Biochemist: The target is the pyrin domain of bovine NLRP3 (NACHT, LRR and PYD domains-containing protein 3): MRMVSVRCKLARYLEDLEDIDFKKFKMHLEDYPSQKGCTSIPRGQTEKADHVDLATLMIDFNGEEKAWAMAKWIFAAINRRDLYEKAKREEPE

The starting design is an 87-residue minibinder: SNNITPAEAEKKLKELAAEGKELEAQIKAAHENGDEKAKDELLIELGFVLGDLSNLREAAKDNKDKSGRAEKLMKKYKKVSKYYMKQ

Predicted starting complex, target first:
């Protein structure tokens, strides 16, 4: 069985976003409150990030589990139910 | 189109406000009952309400009353979401 990394999966979901939705995703990520156990990603890094960069940043700053949970919620917040449902089915253990 | 009449915007505001209010109550109940799965699912639905409010704000951008009310609701439910996601 071939394993695909969580970073690669997340990057593929972000690549399904057209430019307008990718900008909205970044806006929600910046607005996501800094919480205990969550580290805010500096805007200078997210603003310039492409899809692979952003997936990497989300995981580097918060780990795979939190990055995936953040992505699922943001997909809902930008009205991408298709991406939310797909991400829910493919959630890493 | 993105142009929405004031009557259509008012109807959508009322629907989203009612849905958000119900979701907030359900999230609180799930949290108090320790039902983390239900809480997480309801938070996702509140996310979709936030998305609908954002679309309404943009569609009603030329109507300061309707877009302002959409934004006020967005701020409220962002705060609700953030609170229960920390718990």
């Amino acid at each position: 069985m071939r394993m695909v990394s969580v970073r690669c999966k997340l990057a593929r979901y972000l690549e399904d976003l057209e430019d307008i939705d990718f900008k909205k995703f970044k806006m929600h990520l910046e607005d996501y409150p800094s919480q205990k156990g969550c580290t805010s990603i500096p805007r200078g890094q997210t603003e310039k990030a492409d899809h692979v960069d952003l997936a990497t940043l989300m995981i580097d700053f918060n780990g795979e589990e939190k990055a995936w949970a953040m992505a699922k919620w943001i997909f809902a917040a930008i009205n991408r139910r298709d991406l939310y449902e797909k991400a829910k089915r493919e959630e890493p253990e | 189109s993105n142009n929405i009449t004031p009557a259509e915007a008012e109807k959508k505001l009322k629907e989203l406000a009612a849905e958000g209010k119900e979701l907030e109550a359900q999230i609180k109940a799930a949290h108090e009952n320790g039902d983390e799965k239900a809480k997480d699912e309801l938070l996702i639905e509140l996310g979709f309400v936030l998305g609908d409010l954002s679309n309404l704000r943009e569609a009603a951008k030329d109507n300061k009353d309707k877009s302002g009310r959409a934004e006020k609701l967005m701020k409220k439910y962002k705060k609700v979401s953030k609170y229960y996601m920390k718990q």

How does it sit?

Structural biologist: Every structure and change in binding here is predicted, not measured. From binder helix 2, I44 and L50 rest against target W73, I44 also reaches target Y84, and F48 lies against target A76, R81 and Y84. Binder G51 makes a backbone hydrogen bond to target N79. From helix 3, K78 forms a salt bridge with target D31, K82 leans on target P33, and M85 meets target Y32 and W73.

Biochemist: Binder K86, on helix 3, grazes target S34 and Q35. Judge the K86A variant: does binding drop?

Structural biologist: No, predicted binding climbs. A86 lightly contacts target P33 and Q35. The contacts explain little, though a long, charged side chain may be awkward beside this loop. K86A enters the parent sequence, the best design so far, on which each round builds.

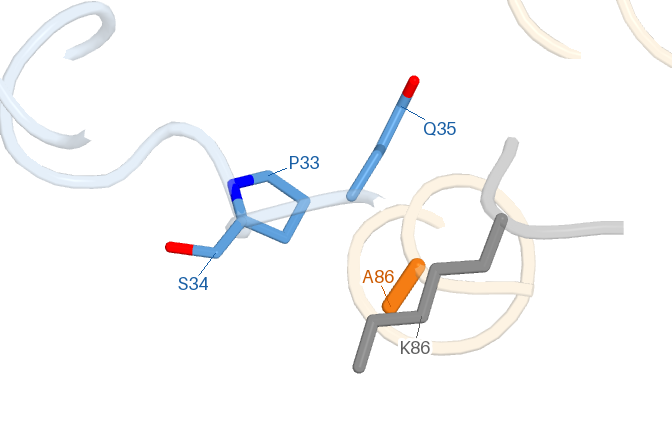
K86A beside target P33, S34 and Q35, with the old side chain gray, the new one orange and target residues blue. In every panel, a dashed line is a polar contact in that particular model; the description keeps to bonds found in a majority of the models.

Biochemist: Binder G47, on helix 2, skims target W73, A76 and A77, and S81, on helix 3, brushes that same tryptophan. True or false: G47A+S81Q would cost some binding.

Structural biologist: True, the model loses binding, so the parent sequence stays. A47 settles against target A76, while Q81 remains peripheral. Target W73 loses its backbone hydrogen bond with binder L43 and its packing with binder L50, and binder K78 loses its salt bridge. Added bulk may nudge the helices, but either substitution could be responsible.

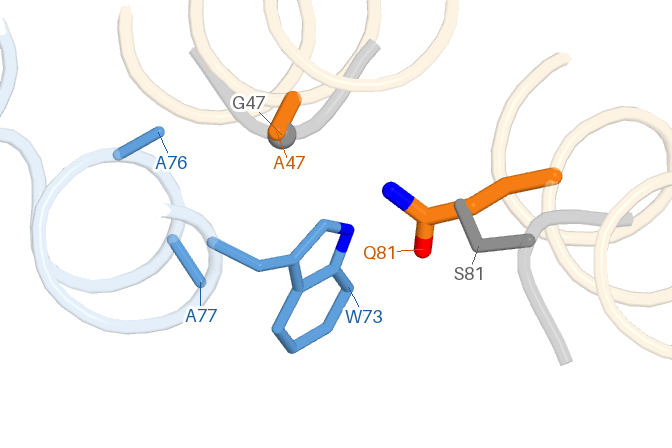
G47A+S81Q with target W73, A76 and A77.

Biochemist: Binder I44 nestles against target K72, W73 and Y84, while A86 grazes target P33 and Q35. What would you expect from I44M+A86H?

Structural biologist: Expect much weaker binding, with no reliable placement of the binder. Flexible methionine may fill isoleucine's niche poorly, or histidine may crowd the target loop. Neither is kept.

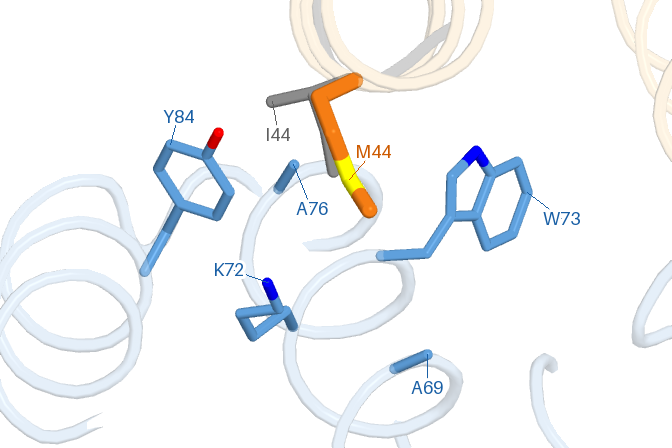
I44M among target K72, W73, A76 and Y84.

Biochemist: Binder G51 lightly contacts target A76, A77 and N79, and K82 leans on target P33. I'm curious whether G51L+K82N holds the target more firmly than the parent sequence does.

Structural biologist: No, far less firmly in the prediction, and no convincing complex emerges. Leucine may not fit where glycine lets the helix approach closely, though losing lysine's packing could also matter. The pair is dropped.

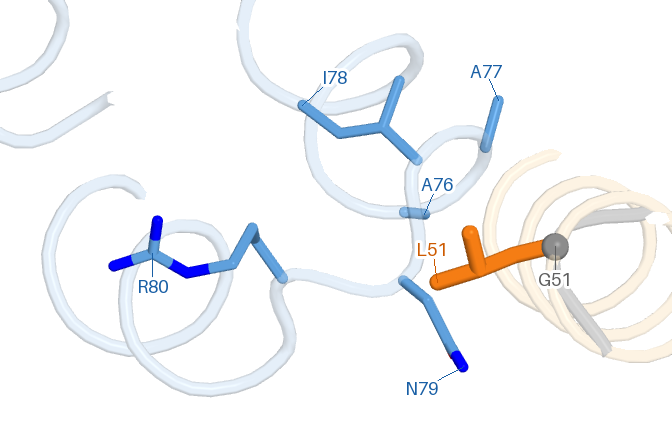
G51L near target A76, A77 and N79, with the variant laid onto the earlier design's pose.

Biochemist: Binder L50 rests on target W73. Should I worry about binding with L50P?

Structural biologist: Yes, binding is predicted to worsen sharply, and the binder's position becomes uncertain. Proline lacks the amide hydrogen that a helix needs, so it probably distorts helix 2 as well as removing leucine's hydrophobic contact. L50 stays.

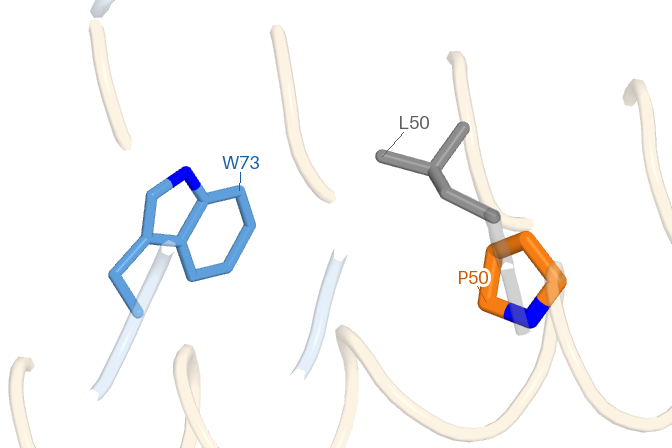
L50P beside target W73.

Biochemist: On binder helix 2, D40 has no consistent partner, and D52 hydrogen-bonds to target N79. How should D40E+D52S rank against the parent sequence?

Structural biologist: Above it in predicted binding, so both substitutions carry forward. E40 just reaches target K72, while S52 only brushes target N79. The longer glutamate may bring its charge nearer the lysine, or removing a carboxylate at 52 may lower the cost of shedding water. Their shares can't be separated.

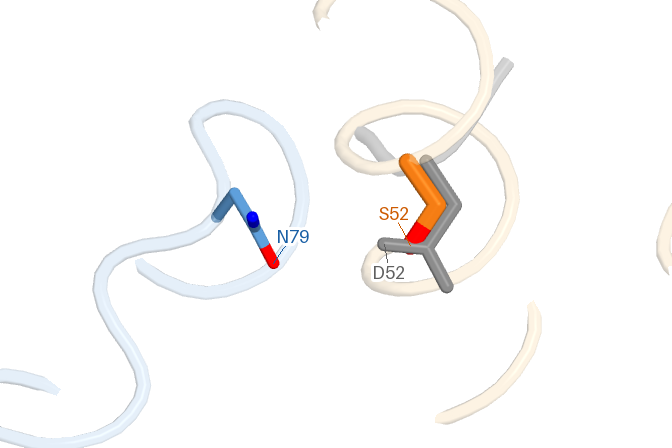
D52S beside target N79.

Biochemist: Binder E45, on helix 2, grazes target R81. Binder M85 lies against target Y32, P33 and W73, with a backbone hydrogen bond to target Q35. Judge E45Y+M85K: does binding drop?

Structural biologist: Yes, computed binding drops steeply, and the pair is discarded. Y45 lies against target R81, but K85 finds no lasting partner. The binder shifts, pairing its E41 with target K88, while its L43, I44 and L50 lose their hold on target W73. A charge facing that nonpolar patch is a plausible cause, though it isn't isolated.

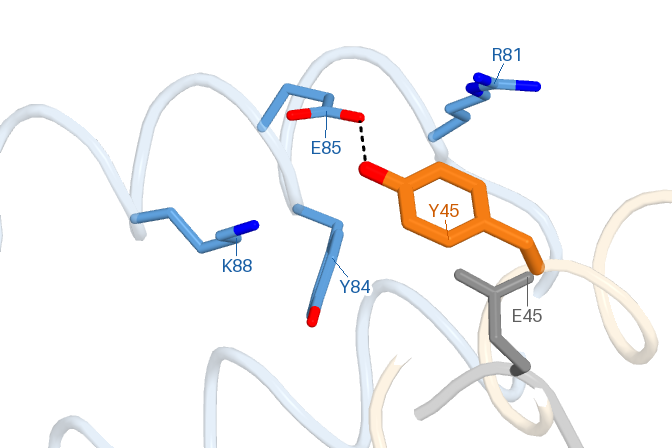
E45Y with target R81, Y84, E85 and K88.

Biochemist: Binder E40 just reaches target K72, and G47 skims target W73, A76 and A77. True or false: E40G+G47I would cost some binding.

Structural biologist: True, binding is predicted to fall, so neither is kept. G40 has no regular contact, and I47 presses against all three of glycine's neighbors. Again, binder L43 and L50 lose their interactions with target W73, and the K78 salt bridge goes. That echo of the A47 variant suggests crowding at 47, although glycine at 40 could also loosen the helix.

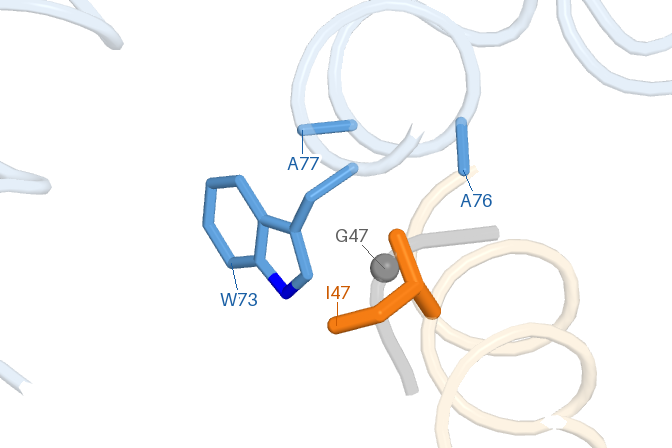
G47I facing target W73, A76 and A77.

Biochemist: Binder M85 still meets target Y32, P33 and W73, with its backbone hydrogen bond to target Q35. What would you expect from M85F?

Structural biologist: Expect weaker binding, likely. F85 keeps the same packing partners, but the hydrogen bond disappears. Nonpolar character alone seems insufficient here, and methionine may mold to this patch better than a rigid ring. M85 stays.

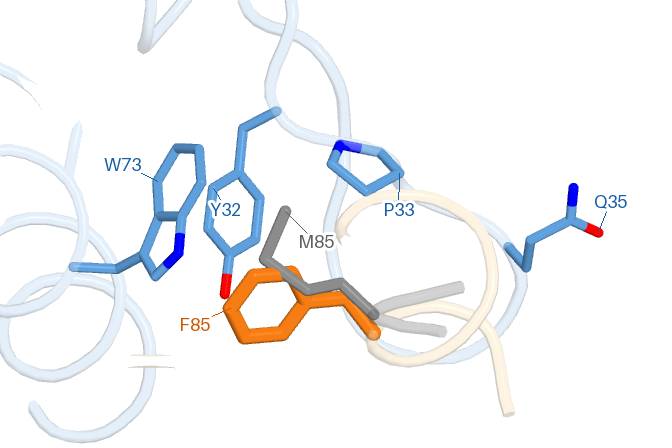
M85F among target Y32, P33, Q35 and W73.

Biochemist: Binder F48 lies against target A76, R81 and Y84. I'd like to know whether F48Q holds the target more firmly than the parent sequence does.

Structural biologist: No, much less firmly by prediction, with no trustworthy bound arrangement. Polar glutamine probably can't replace a broad ring against alanine, tyrosine and the arginine side chain. F48 is retained.

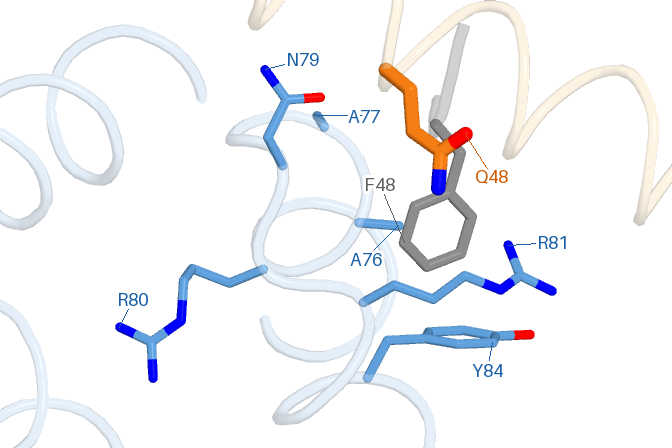
F48Q with target A76, R81 and Y84.

Biochemist: Binder I44 sits against target K72, W73 and Y84. Should I be worried about I44L?

Structural biologist: Yes, binding is predicted to worsen greatly, and the model can't settle on a complex. Leucine has the same size but branches one carbon farther out, so shape seems to matter beyond hydrophobicity. That also fits the I44M+A86H result. I44 stays.

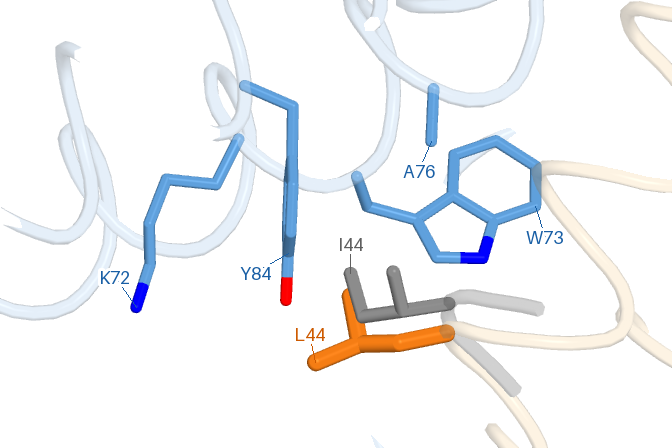
I44L among target K72, W73, A76 and Y84.

Biochemist: In the present parent sequence, binder G51 and target A77 share a backbone-to-backbone hydrogen bond. How should G51A rank?

Structural biologist: Far below the parent sequence in predicted binding, with no dependable docking. With the backbones this close, even a methyl group appears to be too much, which would also explain the leucine variant. G51 remains.

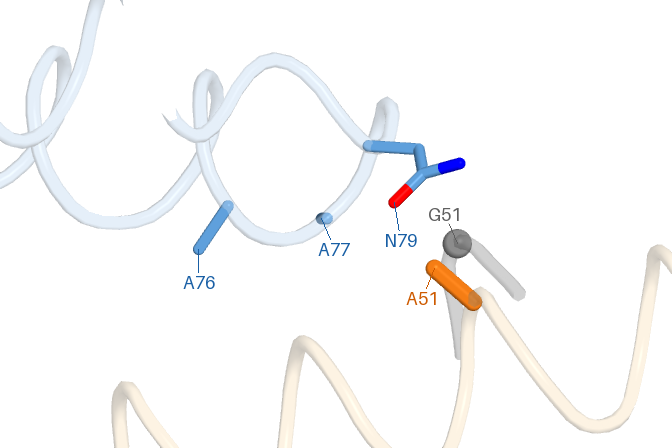
G51A beside target A76, A77 and N79.

Biochemist: Binder G51 has that bond to target A77, and A86 brushes target P33, S34 and Q35. Judge G51N+A86S: does binding drop?

Structural biologist: Yes, it drops heavily in the model, and both are set aside. N51 packs and hydrogen-bonds with target N79, while S86 makes no persistent contact. The binder moves, losing its L43 and L50 interactions with target W73 and its K78 salt bridge, and bringing its E45 near the like-charged target E85. Serine's part is unknown, but any side chain at 51 seems to disturb the fit.

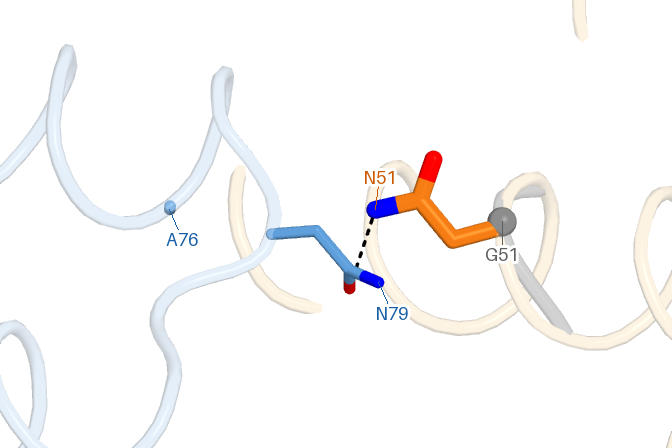
G51N near target A76 and N79, with the old binder laid onto the new pose.

Biochemist: Binder G47 still only skims target W73, A76 and A77. True or false: G47F would cost some binding.

Structural biologist: True, predicted binding is lower, so glycine stays. F47 lies against all three, and binder L43, I44 and F48 gain packing too. Yet the L43 backbone hydrogen bond and L50 packing with target W73 vanish, as in the alanine and isoleucine variants. This single substitution suggests that a side chain at 47 acts as a wedge, costing more than its new contacts repay.

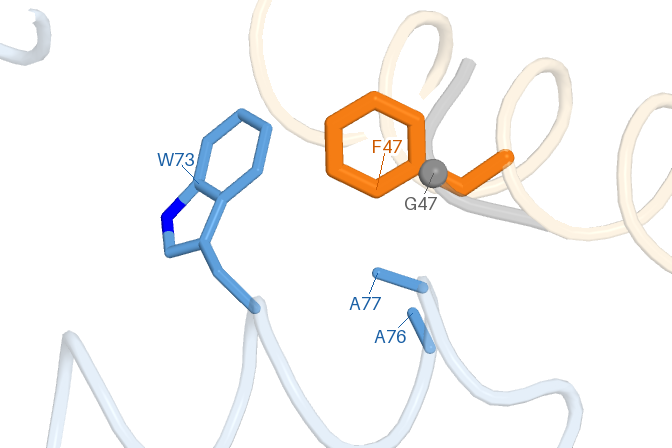
G47F facing target W73, A76 and A77.

Biochemist: Binder K78, on helix 3, lies against target D31 and forms a salt bridge with it. I'm curious whether K78G holds the target more firmly than the parent sequence does.

Structural biologist: Yes, more firmly in the prediction, and it carries forward. G78 has no stable target contact, so its own contacts don't explain the gain. In the resulting model, binder K82 pairs with target D31, which may make the lysine at 78 dispensable.

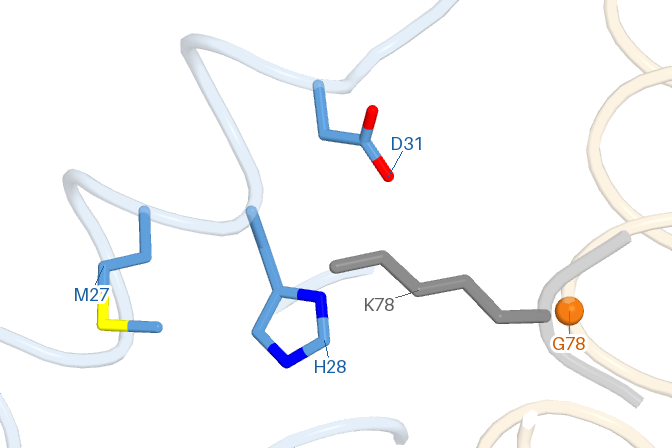
K78G with target M27, H28 and D31.

Biochemist: Binder E40 now forms a salt bridge with target K72, close to the like-charged target E91, and A86 rests on target P33. What would you expect from E40Y+A86L?

Structural biologist: Expect weaker binding, so the parent sequence stands. Y40 lies against target A69 and K72 and hydrogen-bonds to that alanine's backbone, while L86 covers target Y32, P33 and Q35. However, the salt bridge at 40 is gone, and binder M85 loses its packing with target P33, perhaps displaced by leucine. Either loss could outweigh the gains.

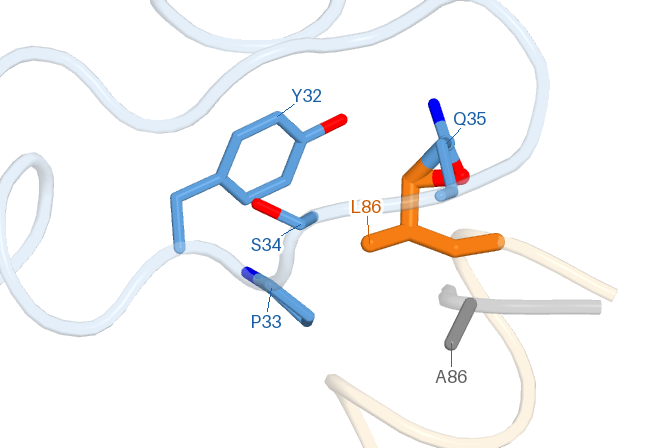
A86L beside target Y32, P33, S34 and Q35.

Biochemist: Which design ranks highest overall?

Structural biologist: The one carrying D40E+D52S+K78G+K86A. It ranks far above the start in predicted binding, and its interface is modelled with confidence. Its sequence is: SNNITPAEAEKKLKELAAEGKELEAQIKAAHENGDEKAKEELLIELGFVLGSLSNLREAAKDNKDKSGRAEKLMKKYGKVSKYYMAQ

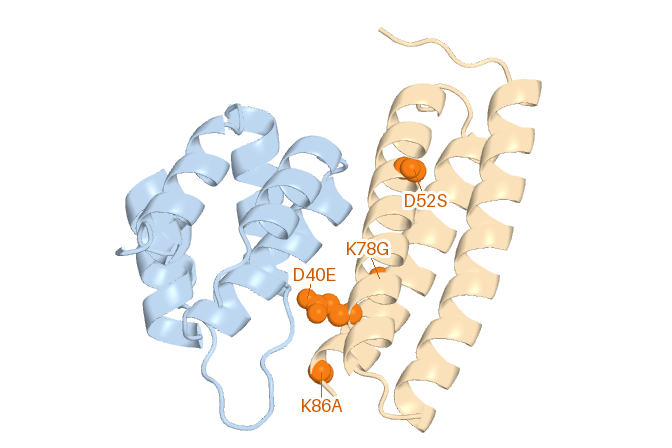
The whole final complex, with the target pale blue, the binder pale orange and side chains that differ from the start as orange spheres.

Biochemist: So what does this target want from a binder?

Structural biologist: The predictions favor a closely fitted nonpolar face around target W73 and Y84. On the binder, that means isoleucine at 44, phenylalanine at 48, leucine at 50 and flexible methionine at 85, with the L43 backbone hydrogen bond preserved. They favor glycine at 47 and especially 51, where helix 2 runs close to target A76 and A77.

At the rim, they favor alanine over lysine at binder position 86, E40 together with S52, and glycine at 78, with K82 available for target D31. They disfavor proline within helix 2, altered branching at 44, a polar replacement at 48, and a ring or probably a charge at 85. Above all, they give no reward for extra contacts that loosen the binder's hold on target W73.